The target was a ferrous iron transporter FeoA-like domain-containing protein from Sphingomonadales.

Target sequence: MTLDTFSPNIAAIIDGINWHNLKENEAHRLRSFGFEEGASIYVRHRGILFWRDPIVVQIGRMTIALRAKTARHIMLRPAENQDIGHG

Starting minibinder sequence: GKREKKIMIRAAVKKLFSKMLALADDKESKRIFKKRKKRALKGVKKGDARMTLENALEALDEFLEKNGPIANMILDLINELLVKVVEILHMPN

Predicted structure:
Amino acid sequence: MTLDTFSPNIAAIIDGINWHNLKENEAHRLRSFGFEEGASIYVRHRGILFWRDPIVVQIGRMTIALRAKTARHIMLRPAENQDIGHG
Amino acid sequence: GKREKKIMIRAAVKKLFSKMLALADDKESKRIFKKRKKRALKGVKKGDARMTLENALEALDEFLEKNGPIANMILDLINELLVKVVEILHMPN
């Protein structure tokens, strides 16, 4: 499930990133903000009304605004019971 | 309220475009950013969230494409301003 279609207010884990589909500057921004496989992420807002841009996410202590065209290259999975309590 | 939201959004949009204009190094980019700034501010005046954000995001896309290395120097500020605009637009009243 890609970040641009992921439901807001559900804890998620980055399952993969299609780095080859991102422009170099976009990839650099994502790496600078800690985007990587296994990172915890949370979608706060997905677009405005009927428009899908921008998507606001929380990763670590940062809140990041992304374009949908970038977010479609970031795969997420729900982090609920699957990632909690793994001991 | 609504007027307070417009003041906050207007300030954020102005600050975003001011940074992009200050760092743009060619005449064509500056002309495009001034035009986008005018349209984004018109969106604020009209209370049109899509008009505001679409013009800001398109300008940012053009800025990052042409000024990638320089854009990374103000990455945190650009991101902060965009997030602020989006969050204000999602606020009730």

All structures and binding outcomes here were computed, not measured.

Trial 1 mutated the binder with Leu57→Glu. The leucine had rested against target Trp51, Pro54 and Arg67. Predicted affinity sank below that of the starting design, which remained the current lead. No reliable pose emerged, but burying a carboxylate against this largely nonpolar patch was probably costly.

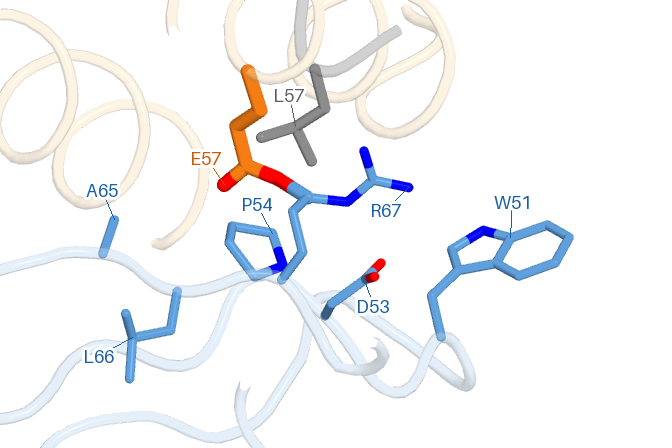
Leu57→Glu near target Trp51, Pro54 and Arg67, with the old side chain gray, the new one orange and target residues blue. Here and below, any dashes link polar atoms that lie close in one sampled model; the text follows the consensus of the predictions, so the two can differ.

Trial 2 introduced Asp61→Glu, where the aspartate formed salt bridges with target Arg67 and Lys69. The computed outcome was essentially no change, and the lead stood. Glutamate kept the same partners, suggesting that these flexible basic side chains could accommodate either length of acid.

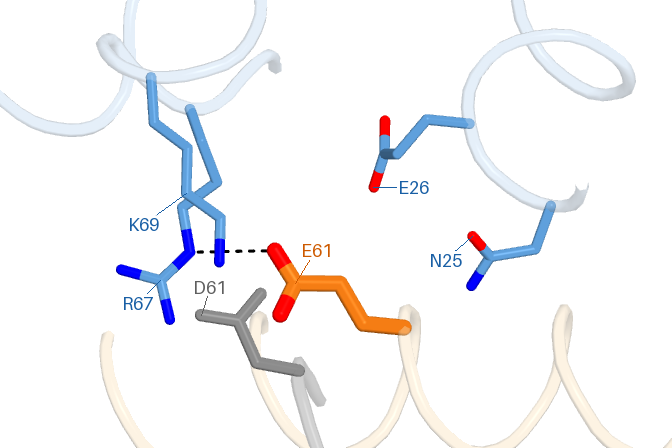
Asp61→Glu beside target Arg67 and Lys69.

Trial 3 paired Arg3→Glu with Lys14→Ile in the binder's first helix, where neither residue had lasting contact with the target. Versus the current lead, the variant was modelled as an about equally good binder and was set aside. Both replacements stayed off the interface, which likely explained the indifference.

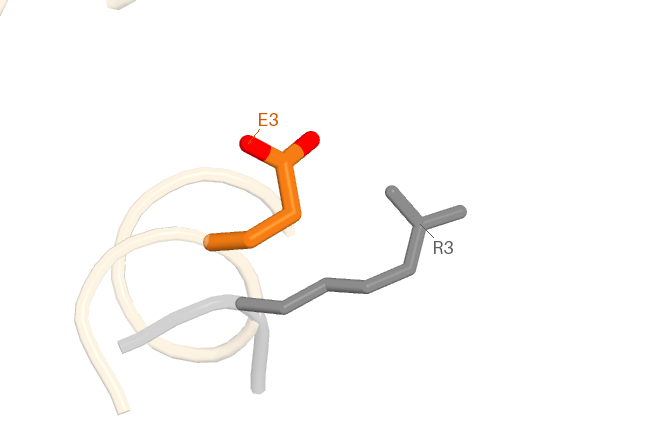
Arg3→Glu, with no target residue near enough to draw.

Trial 4 combined Leu60→Met and Val86→Ile. Leu60 had no persistent target contact, while Val86 lay against target His45, Pro54 and Val56. Predicted affinity rose, and the variant became the current lead. Met60 remained unengaged, and Ile86 touched Pro54 and Val56. Elsewhere, binder Asn72 gained a hydrogen bond to target Ser32, and binder Glu58 lost its salt bridge to Arg67. Isoleucine may have filled the nonpolar site better, though neither mutation was tested alone.

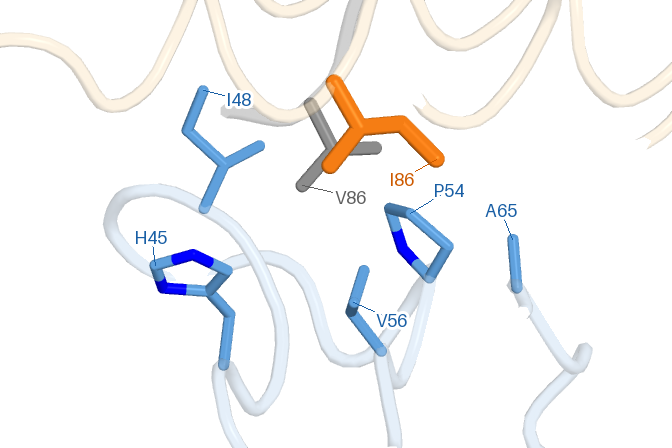
Val86→Ile among target His45, Pro54 and Val56.

Trial 5 made Ala49→Met and Asn72→His. Ala49 grazed target Ile48, and Asn72 hydrogen-bonded to target His28 and Ser32. The computed result was no real change, so neither was kept. Met49 met target Leu49 and His72 leaned on Ser32, while salt bridges to target Lys23 and Lys69 disappeared. New packing may have offset the lost polar contacts.

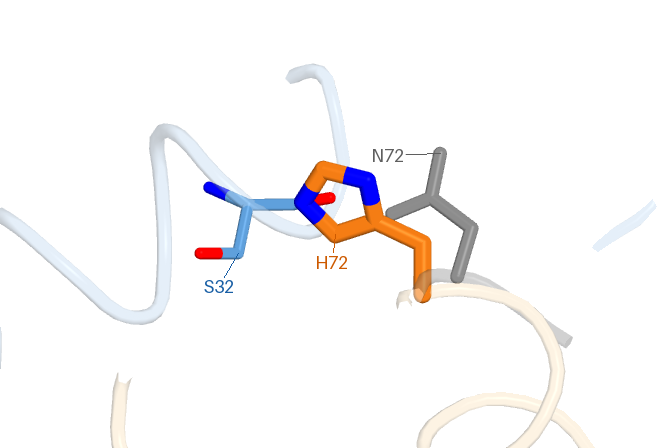
Asn72→His near target Ser32, with the old binder laid onto the new pose.

Trial 6 tested Leu64→Tyr with His90→Thr. Leu64 made a backbone hydrogen bond to target Asn25; His90 touched target His45 and Ile48 and bonded to the backbone of Gly47. The variant was predicted to bind about as well as the current lead, which stayed. Tyr64 lay against target Arg29, and Thr90 preserved the packing without the Gly47 bond, suggesting that this bond was replaceable.

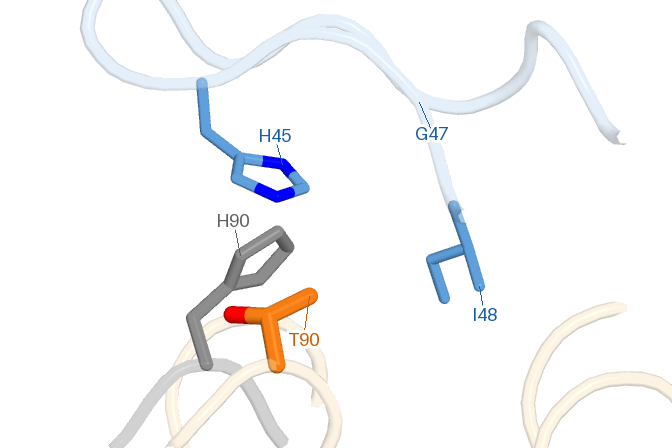
His90→Thr beside target His45, Gly47 and Ile48.

Trial 7 made Ile86→Met, where the isoleucine contacted target Pro54 and Val56. Modelled affinity climbed above the current lead's, and this variant took its place. Methionine kept those contacts and also reached target Gly47 and Ile48. Binder Met60 and Glu58 now engaged target Arg67, and binder Leu89 met Ile48. The longer, unbranched side chain probably followed the surface better than isoleucine could.

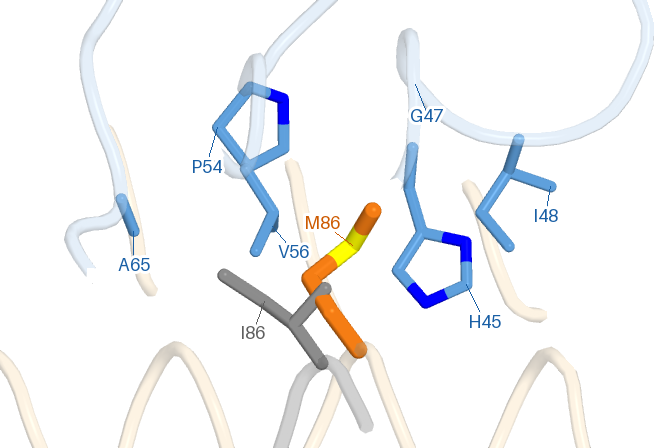
Ile86→Met among target Gly47, Ile48, Pro54 and Val56.

Trial 8 combined Ala56→Val with Met86→Val. Binder Ala56 had no regular target partner, whereas Met86 spanned target Gly47, Ile48, Pro54 and Val56. The predicted outcome was a decline, and the lead was retained. The new valine at 56 stayed unengaged, and Val86 fell short of Gly47 and Ile48. Given trial 7, lost reach was the likelier cause, although the mutations came together.

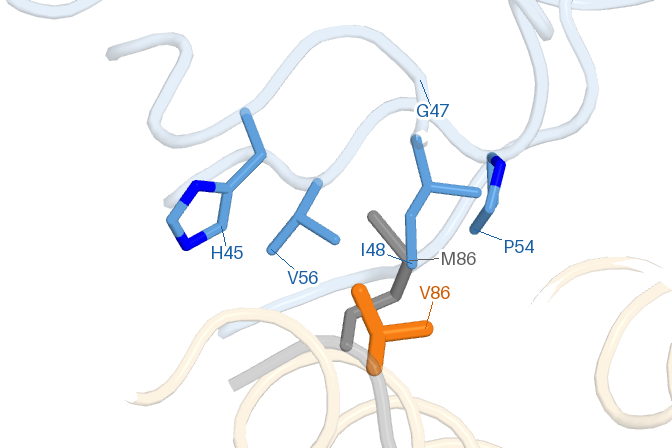
Met86→Val near target Gly47, Ile48, Pro54 and Val56.

Trial 9 introduced Asn79→Trp. The asparagine hydrogen-bonded to the backbone of target Thr63 and Ala65 and touched Ile64. Against the current lead, the variant was predicted to be a much weaker binder and was dropped. Tryptophan contacted target Arg29 and Ala65 but lost the backbone bonds, and binder Leu75 came away from Arg29. The bulky ring apparently could not replace an amide matched to the target strand's backbone.

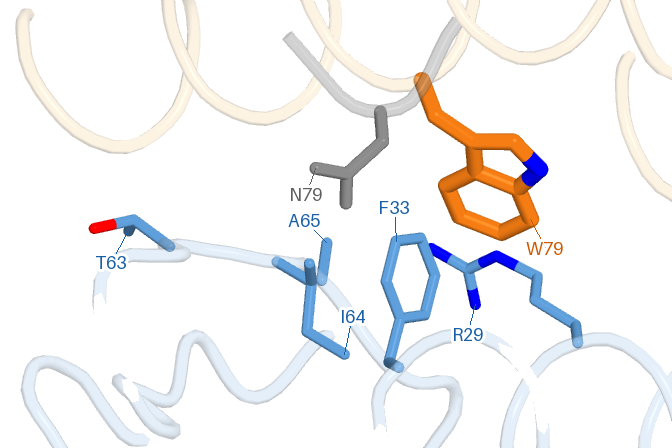
Asn79→Trp beside target Arg29, Thr63, Ile64 and Ala65.

Trial 10 made Leu53→Phe, where the leucine nestled against target Ile48 and Trp51. Computed affinity fell far below the current lead's, and the mutation was discarded. Phenylalanine kept both contacts and added target Pro54, so the contacts did not explain the drop. The rigid ring may have fitted this loop poorly.

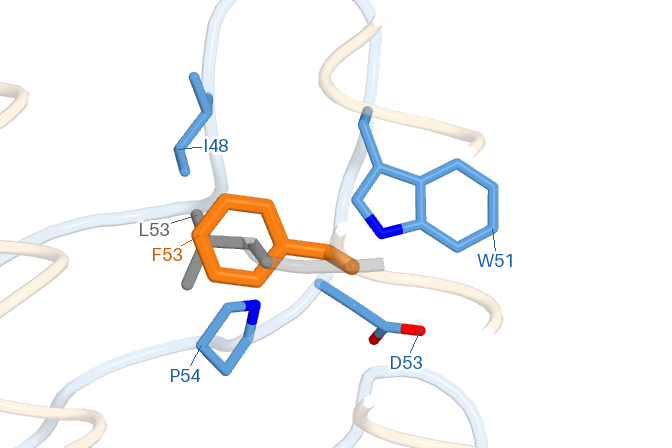
Leu53→Phe against target Ile48, Trp51 and Pro54.

Trial 11 paired Met60→Phe with Glu65→Asp. Met60 lay on target Arg67, and Glu65 only brushed target Lys23. The modelled outcome was a large decline, leaving the lead in place. Asp65 formed a salt bridge with Lys23, but Phe60 had no stable target contact. Hydrogen bonds from binder Leu57 to Arg67 and from binder Glu87 to target His45 also vanished. Ring bulk or aspartate's poor helix propensity might have shifted the binder.

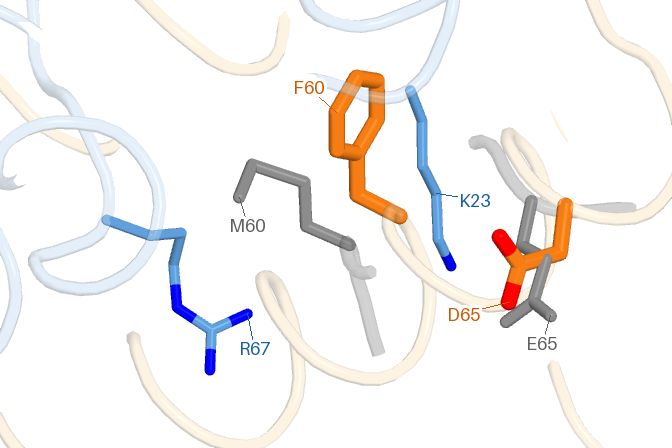
Glu65→Asp and Met60→Phe, with target Lys23 and Arg67.

Trial 12 combined Leu64→Ser and Asn67→Asp. Leu64 skimmed target Asn25 and Arg29, while binder Asn67, in a loop, had no consistent target contact. Versus the current lead, the variant was predicted to be a far stronger binder, and it became the new lead. Both replacements only grazed Asn25, with Ser64 also near target Glu26.

The larger changes lay elsewhere. Binder Glu54 and Asp76 gained salt bridges to target Arg67 and Arg29, respectively, and binder Glu65 gained a backbone hydrogen bond to Asn25. Some earlier contacts with Arg67 and Lys69 were lost. A smaller side chain and an added negative charge may have let the binder settle against this basic surface, but their contributions were not separated.

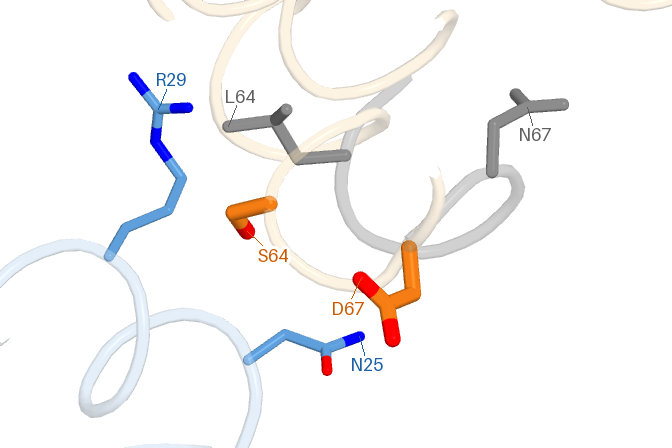
Leu64→Ser and Asn67→Asp near target Asn25 and Arg29.

Trial 13 introduced Asn72→Glu, where the asparagine now hydrogen-bonded to target Arg29. Predicted affinity stayed about level with the current lead, which was kept. Glutamate made a salt bridge with Arg29, and binder Asp61 regained target Lys69. With binder Asp76 already paired to Arg29, another acid perhaps had little to add.

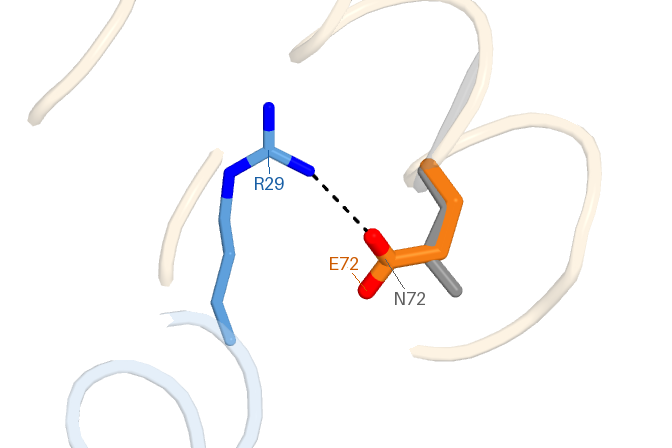
Asn72→Glu beside target Arg29.

Trial 14 made Arg50→Trp. The arginine had lain against target Trp51. The computed result was a steep decline in binding, and the mutation was rejected. The variant could not be placed with confidence, leaving the cause uncertain. Arginine can drape its flexible chain and positive charge over an aromatic ring, which a rigid indole may have failed to mimic.

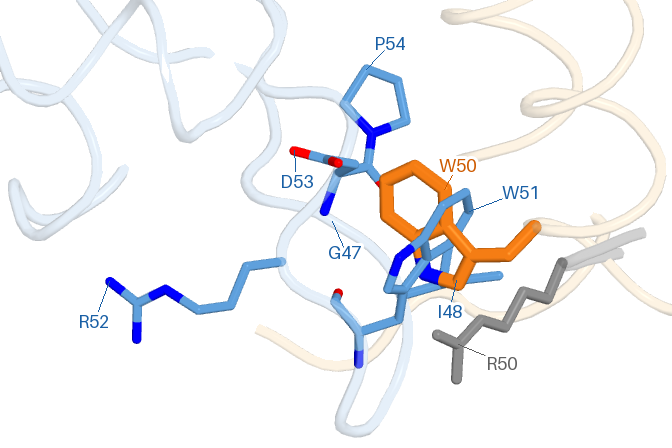
Arg50→Trp near target Ile48 and Trp51, with the variant laid onto the earlier design's pose.

Trial 15 tested Glu58→Ala with Leu89→Val. Glu58 formed a salt bridge with target Arg67, and Leu89 lightly touched target Ile48. The variant was modelled as roughly equal to the current lead and was not adopted. Ala58 hardly reached Arg67, while Val89 sat against Ile48. Binder Glu54 and Asp61 probably sufficed to pair with the arginine.

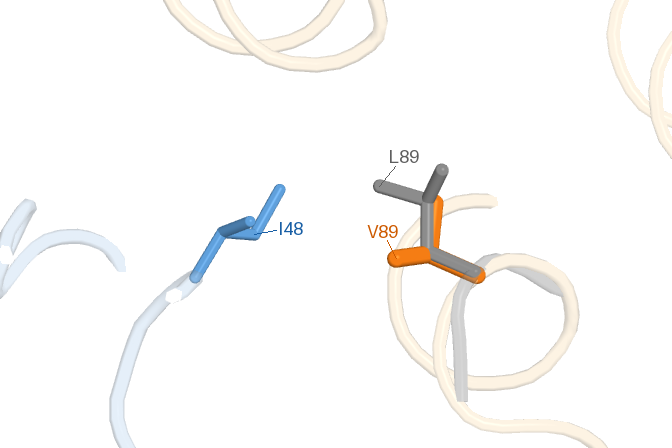
Leu89→Val beside target Ile48.

Trial 16 combined Glu58→Gln and Met60→Asn. Glu58 paired with target Arg67, and Met60 by now only brushed that residue and target Ala65. Predicted affinity held about level, so the lead stood. Gln58 made only slight contact with Arg67, and Asn60 had no lasting partner. This again suggested a redundant charge at 58, and little need for methionine at 60 in this design.

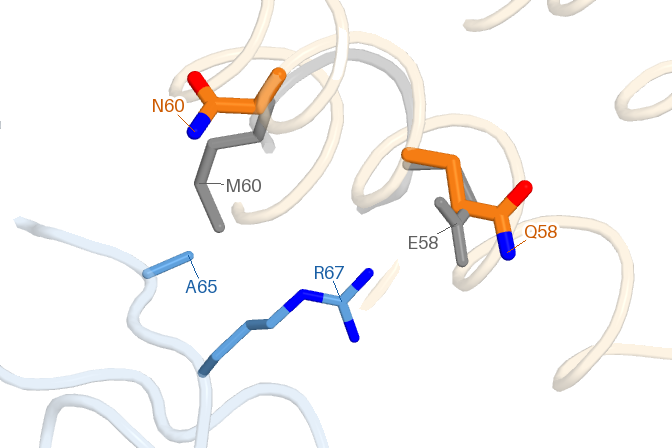
Glu58→Gln and Met60→Asn near target Ala65 and Arg67.

Trial 17 paired Leu75→Phe with Leu89→Arg. Leu75 rested on target Arg29, and Leu89 grazed target Ile48. The predicted outcome was a large loss of binding, and both were discarded. Phe75 touched Arg29 and target Phe33, and Arg89 lay on Ile48. However, binder Leu53 lost Ile48, and binder Glu54 lost its salt bridge to target Arg67. Either the ring or the charge beside a nonpolar residue could have disturbed the fit.

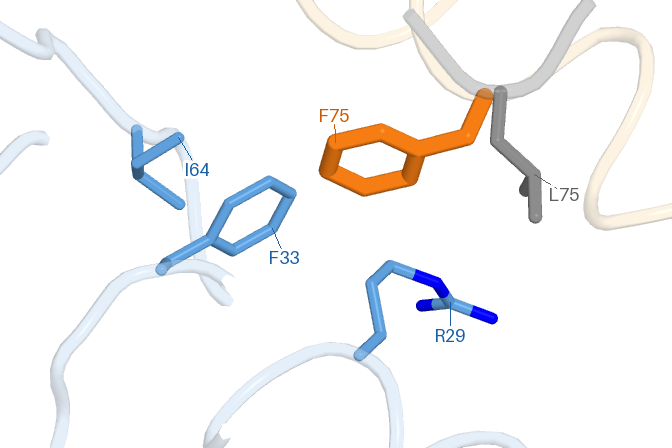
Leu75→Phe near target Arg29, Phe33 and Ile64.

The best design overall came from trial 12 and carried Leu60→Met, Leu64→Ser, Asn67→Asp and Val86→Met. It had a confidently modelled interface and was predicted to bind far better than the start.

Final sequence: GKREKKIMIRAAVKKLFSKMLALADDKESKRIFKKRKKRALKGVKKGDARMTLENALEAMDEFSEKDGPIANMILDLINELLVKVMEILHMPN

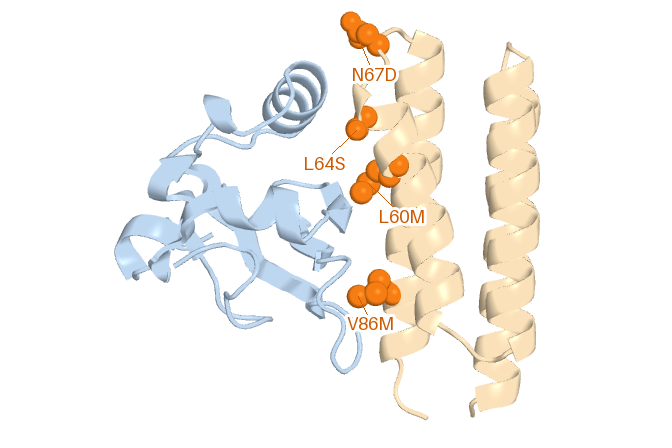
The final complex, with the target pale blue, the binder pale orange and side chains that differ from the start as orange spheres.

For this target, the predictions favored well-fitted nonpolar packing with acidic residues alongside. On the binder's third helix, Arg50, Leu53 and Leu57 covered the target loop around Trp51. On the fourth, position 86 did best with a long, flexible methionine reaching across target Ile48, Pro54 and Val56, and position 79 suited a small amide bonded to the backbone of target Thr63 and Ala65.

Binder acids at 54, 61 and 76 complemented target Arg67 and Arg29, and Ser64 with Asp67 was favored as a pair near target Asn25. The acid at 58 appeared dispensable, and an extra one at 72 brought no predicted gain.

The predictions argued against a charge at binder position 57, a shorter side chain at 86, and large aromatics at 50, 53 or 79. Phenylalanine at 60 or 75 and arginine at 89 were also suspect, though each was tested only alongside another mutation.